Scientist: What surface does this minibinder cover on its target, a thioredoxin domain-containing protein?

The target sequence is: MKTVLALTLFLNLLAAPRLAPLWQTNLEQAKNEAKAGHKLILLYFSGSDWCGPCIKLKKEIYESDAFTTYADKQLVLVRADFPRAKKNQLSAEQTAHNESLAERYNPDGQFPMTVLLDANGKVLRNWSGYPASLTLQSLINDIDAAAAAH

The 73-residue starting binder is: QPPSPEARERFRPVYKYYLYRARRERRLEEGEEPDENETDDDEEENMRLLRRYFRKHPRKYRRYIRMYHRYMQ

Colleague: It covers loops and helices bearing aromatic, acidic and basic side chains. All the structures and binding outcomes here are computational estimates, and none has been measured.

Scientist: Would changing aspartate 35 to glutamate, in a binder loop, hurt its grip?

Colleague: No, it is predicted to improve it, so this mutant becomes the baseline. Both acidic side chains only graze the target's Lys86, so the contacts don't explain the gain.

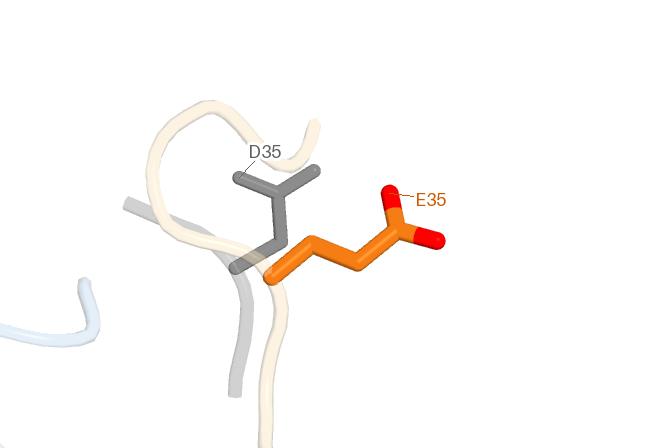
Aspartate 35 to glutamate, with the old side chain gray and the new orange; target residues, blue in other close-ups, are too distant to draw. In every panel, a dashed line is a polar contact in that particular model; the discussion ignores those that don't recur across predictions.

Scientist: Does arginine 63 to glutamine, in helix 3, compromise binding relative to that baseline?

Colleague: Yes, predicted binding weakens, so arginine stays. Both residues rest against the target's Pro107, but glutamine lacks the positive charge, which may matter beside the target's Asp108.

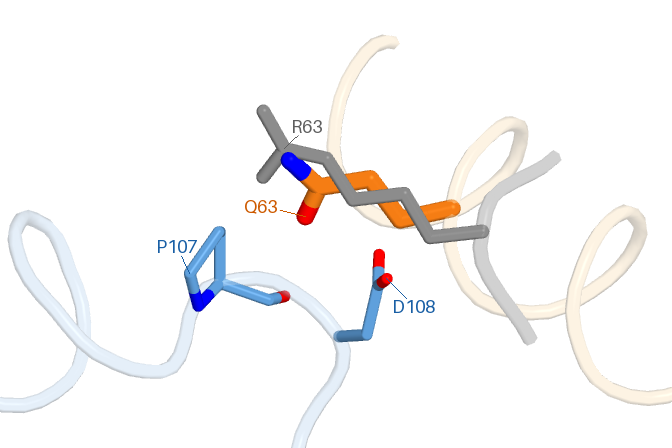
Arginine 63 to glutamine, with target Pro107 and Asp108.

Scientist: Does arginine 63 to methionine make a stronger binder or a weaker one?

Colleague: A much weaker one, by prediction. Arginine lies against the target's Pro107, whereas this mutant cannot be placed reliably. A long, flexible side chain alone seems insufficient.

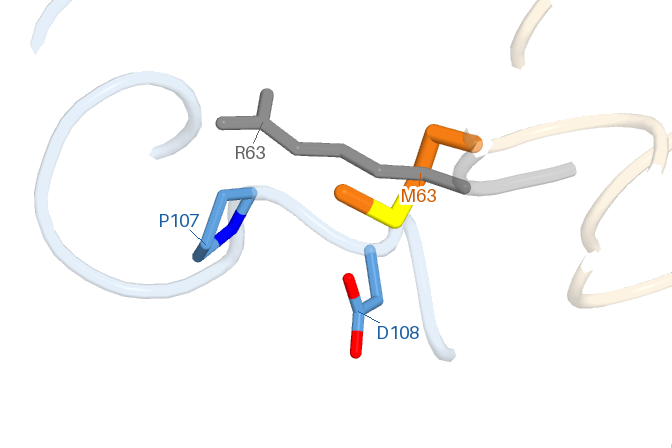
Arginine 63 to methionine, with target Pro107 and Asp108.

Scientist: Is tyrosine 18 to histidine with tyrosine 20 to glutamine, both in helix 1, better, worse or the same?

Colleague: Far worse in predicted binding, with no dependable bound structure. In the baseline, Tyr18 hydrogen-bonds to the target's Pro107 backbone, while Tyr20 touches target Phe82 and Arg84 and hydrogen-bonds to Glu99. The shorter replacements may not reach, though neither can be blamed individually.

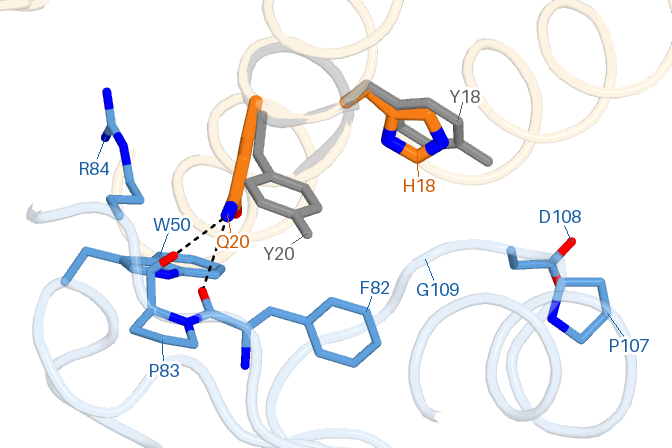
Tyrosine 18 to histidine and tyrosine 20 to glutamine, with target residues including Phe82, Arg84 and Pro107.

Scientist: Would arginine 66 to leucine plus tyrosine 71 to arginine, in helix 3, loosen the grip?

Colleague: Yes, the predicted grip weakens greatly, and the binder's position becomes uncertain. The baseline's Arg66 forms a salt bridge with target Asp108, and its Tyr71 hydrogen-bonds to target Gln110. Leucine cannot keep that bridge, but either edit could be responsible.

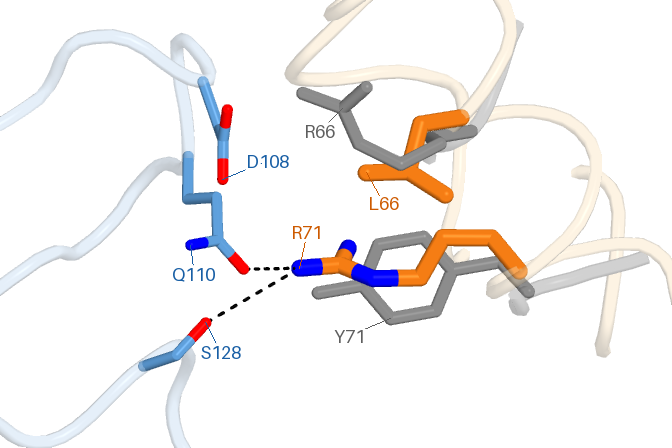
Arginine 66 to leucine and tyrosine 71 to arginine, with target Asp108, Gln110 and Ser128.

Scientist: Does tyrosine 17 to phenylalanine in helix 1, with glutamate 38 to histidine in the loop, compromise binding?

Colleague: Yes, severely in the prediction, which finds no convincing fit. Binder Tyr17 nestles against target Phe82, Gly109 and Phe111, while binder Glu38 brushes target Arg84. Losing the hydroxyl, the negative charge or both may be costly.

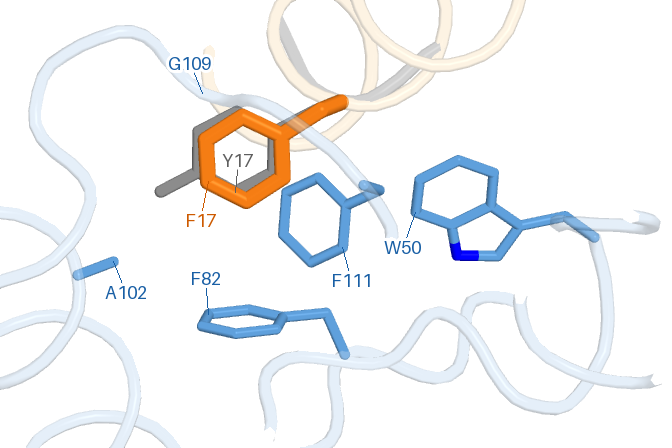
Tyrosine 17 to phenylalanine, overlaid on the earlier pose, with target residues including Phe82, Gly109 and Phe111.

Scientist: Which describes arginine 24 to asparagine, in helix 1: stronger or weaker?

Colleague: Far weaker, as modelled, with no settled placement. Arginine lies along the target's Thr95 and Glu99, forming a salt bridge with the latter. Short, neutral asparagine probably supplies neither the reach nor the attraction.

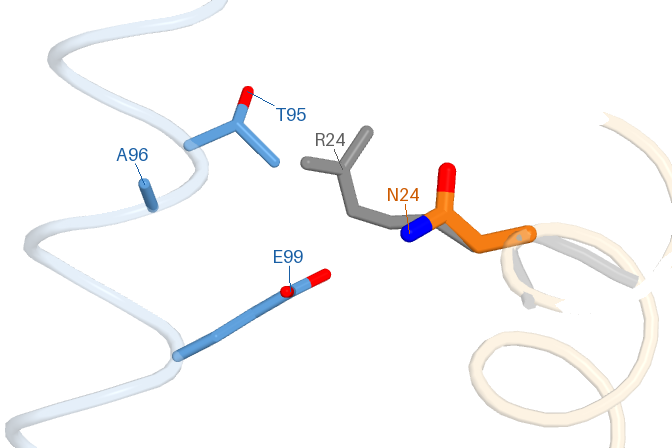
Arginine 24 to asparagine, overlaid on the earlier pose, with target Thr95, Ala96 and Glu99.

Scientist: Is glutamate 38 to tryptophan better, worse or the same?

Colleague: Much worse for predicted binding, leaving the complex poorly defined. Glutamate only skims the target's Arg84, so contacts explain little. An acid may suit that basic neighbor better than a bulky ring does.

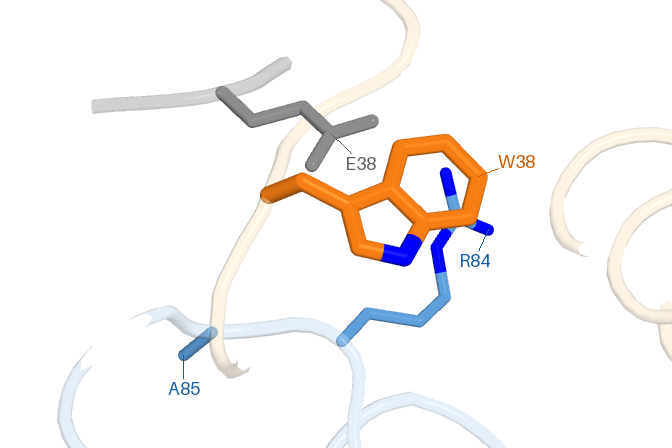
Glutamate 38 to tryptophan, overlaid on the earlier pose, with target Arg84 and Ala85.

Scientist: Would arginine 21 to methionine, in helix 1, hurt the grip?

Colleague: Yes, a large loss is expected, and no reliable arrangement emerges. Arginine leans on the target's Glu99 and pairs with its Glu103. Methionine keeps much of the length, which points to charge as the missing ingredient.

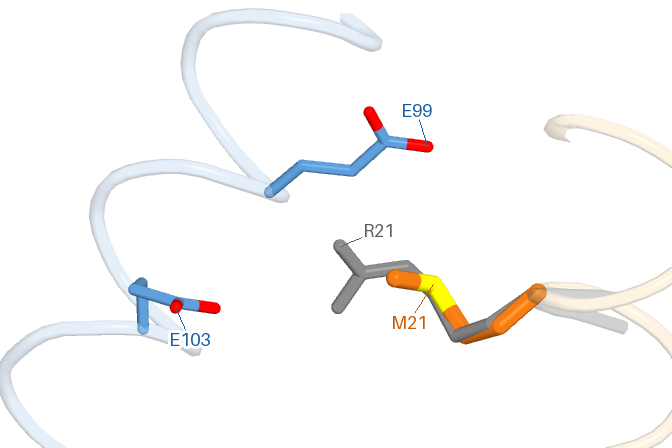
Arginine 21 to methionine, with target Glu99 and Glu103.

Scientist: Does arginine 8 to valine, also in helix 1, compromise binding?

Colleague: No, predicted binding roughly matches the baseline, and the edit isn't kept. Neither residue touches the target consistently. A salt bridge appears between binder Arg63 and target Asp108, without a clear overall benefit.

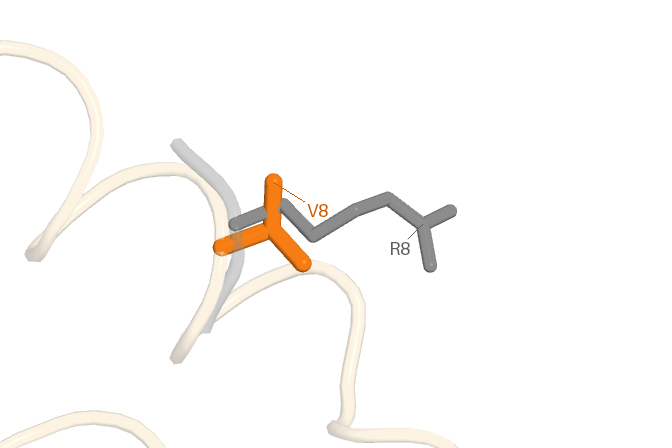
Arginine 8 to valine, with no target residue near enough to draw.

Scientist: Is a mutant with glutamate 38 to serine and tyrosine 71 to histidine stronger or weaker?

Colleague: Much weaker, by computation, with its orientation unresolved. The edits remove the acid near target Arg84 and the tyrosine that hydrogen-bonds to target Gln110. Their separate costs are unknown.

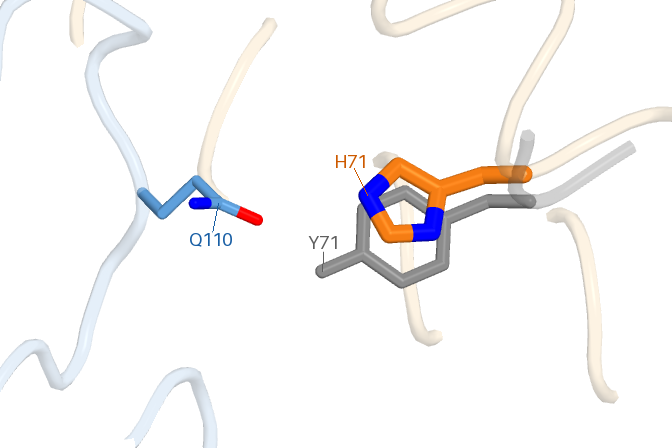
Tyrosine 71 to histidine, with target Gln110.

Scientist: How does arginine 63 to tyrosine compare: better, worse or the same?

Colleague: Predicted binding is far worse. No trustworthy structure shows whether the ring could replace arginine against the target's Pro107. Like glutamine and methionine, it offers no positive charge to the target's Asp108.

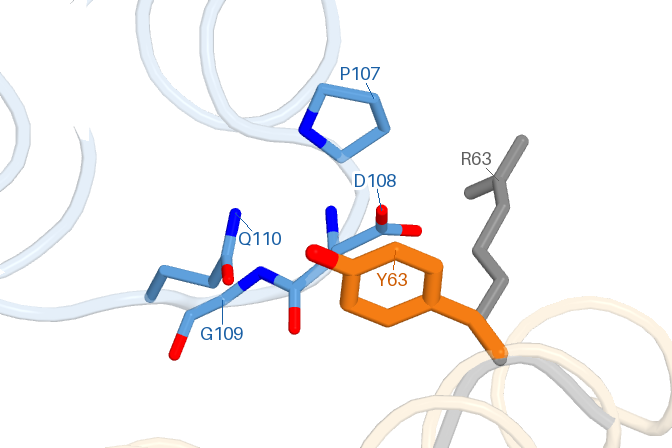
Arginine 63 to tyrosine, overlaid on the earlier pose, with target Pro107, Asp108, Gly109 and Gln110.

Scientist: Would lysine 16 to phenylalanine in helix 1, with tyrosine 71 to leucine, hurt binding?

Colleague: Yes, it is predicted to weaken. The binder's Phe16 keeps lysine's contact with target Trp50 and lies against target Arg84, where lysine brought a like charge. Binder Pro13, Tyr17 and Tyr20 gain packing with target Trp50, Ala102 and Glu99, respectively. However, binder Leu71 has no lasting contact, and the hydrogen bonds from positions 71 and 20 to target Gln110 and Glu99 disappear. Those losses may outweigh the added packing.

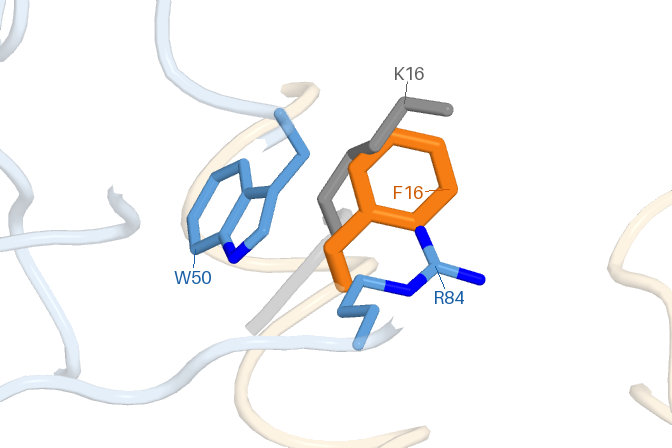
Lysine 16 to phenylalanine, with target Trp50 and Arg84.

Scientist: Does arginine 63 to valine compromise binding?

Colleague: Yes, predicted binding falls sharply, with no clear docking position. Small, branched valine probably cannot reproduce arginine's contact with target Pro107. All four replacements are neutral, consistent with charge mattering here.

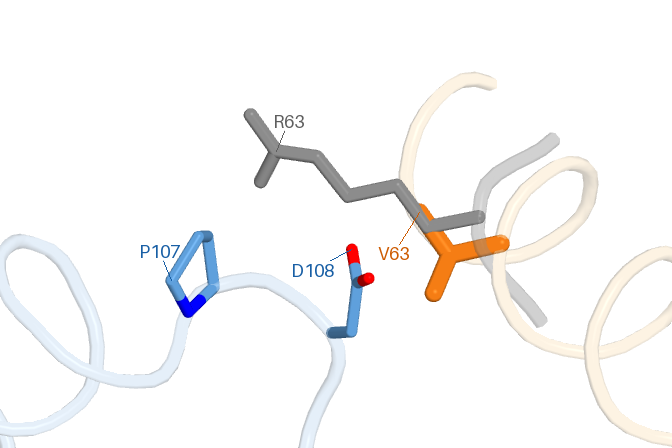
Arginine 63 to valine, with target Pro107 and Asp108.

Scientist: Is tyrosine 20 to tryptophan, with lysine 60 to alanine in helix 3, stronger or weaker?

Colleague: Far weaker in the prediction, and its placement is doubtful. Alanine cannot form lysine's salt bridge to target Glu103, while tryptophan enlarges the ring beside target Phe82 and Arg84. This pair alone cannot separate those effects.

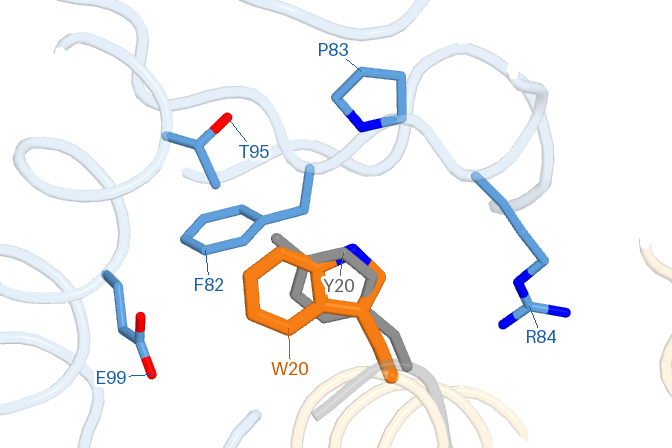
Tyrosine 20 to tryptophan, with target Phe82, Pro83, Arg84, Thr95 and Glu99.

Scientist: Is proline 13 to asparagine in helix 1, with tyrosine 20 to tryptophan, better, worse or the same?

Colleague: Far better for predicted binding, so both edits join the baseline. Proline only grazes target Trp50 and Phe111, whereas asparagine settles against Trp50. The binder's Trp20 touches target Phe82, Thr95 and Glu99, giving up tyrosine's Arg84 contact and trading its Glu99 hydrogen bond for one to the target's Pro83 backbone.

Elsewhere, binder Glu9 meets target Pro53, binder Arg10 hydrogen-bonds to target Ser128, and binder Lys16 no longer crowds target Arg84 with like charge. Removing proline may let the helix adjust, but neither edit earns sole credit. Tryptophan evidently can fit, suggesting that the previous mutant suffers from losing Lys60 or retaining Pro13.

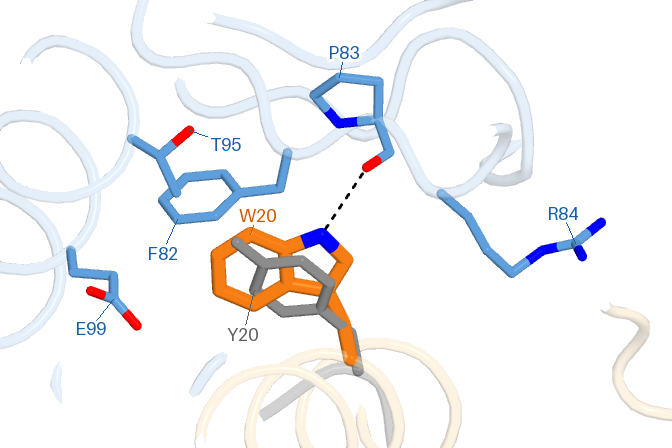
Tyrosine 20 to tryptophan, with target Phe82, Pro83, Arg84, Thr95 and Glu99.

Scientist: Which design is best overall?

Colleague: The one combining aspartate 35 to glutamate, proline 13 to asparagine and tyrosine 20 to tryptophan. It is predicted to bind far better than the start, with a confidently modelled interface.

Its sequence is: QPPSPEARERFRNVYKYYLWRARRERRLEEGEEPEENETDDDEEENMRLLRRYFRKHPRKYRRYIRMYHRYMQ

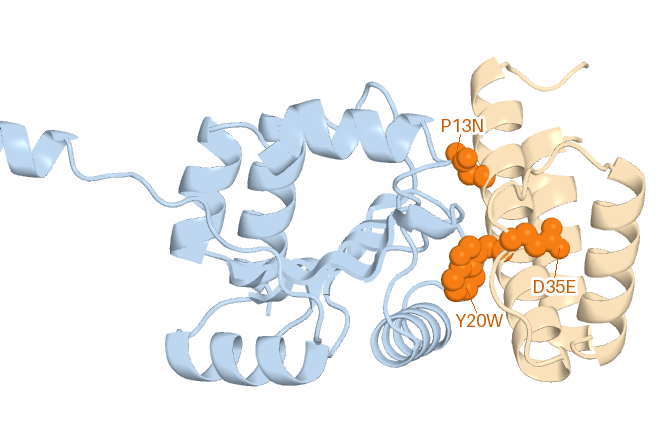
The final complex, with the target pale blue, the binder pale orange and the changed side chains as orange spheres.

Scientist: What does this target want from a binder?

Colleague: The predictions favor aromatic residues on binder helix 1: Tyr17 against target Phe82 and Phe111, Tyr18 bonding to the target backbone, and Trp20 together with Asn13. They favor positive binder residues facing target acids: Arg21, Arg24 and Lys60 around Glu99 and Glu103, and Arg63 beside Asp108. An acidic binder loop, including Glu35, Glu38 and Asp40, suits the region around target Arg84 and Lys86, while binder Tyr71 supplies a hydrogen bond to target Gln110.

They argue against neutral replacements at binder positions 21, 24 and 63, and against tryptophan at 38. Keeping the binder's Tyr17, Tyr18, Lys60, Arg66 and Tyr71 also looks prudent, though that evidence comes only from paired edits.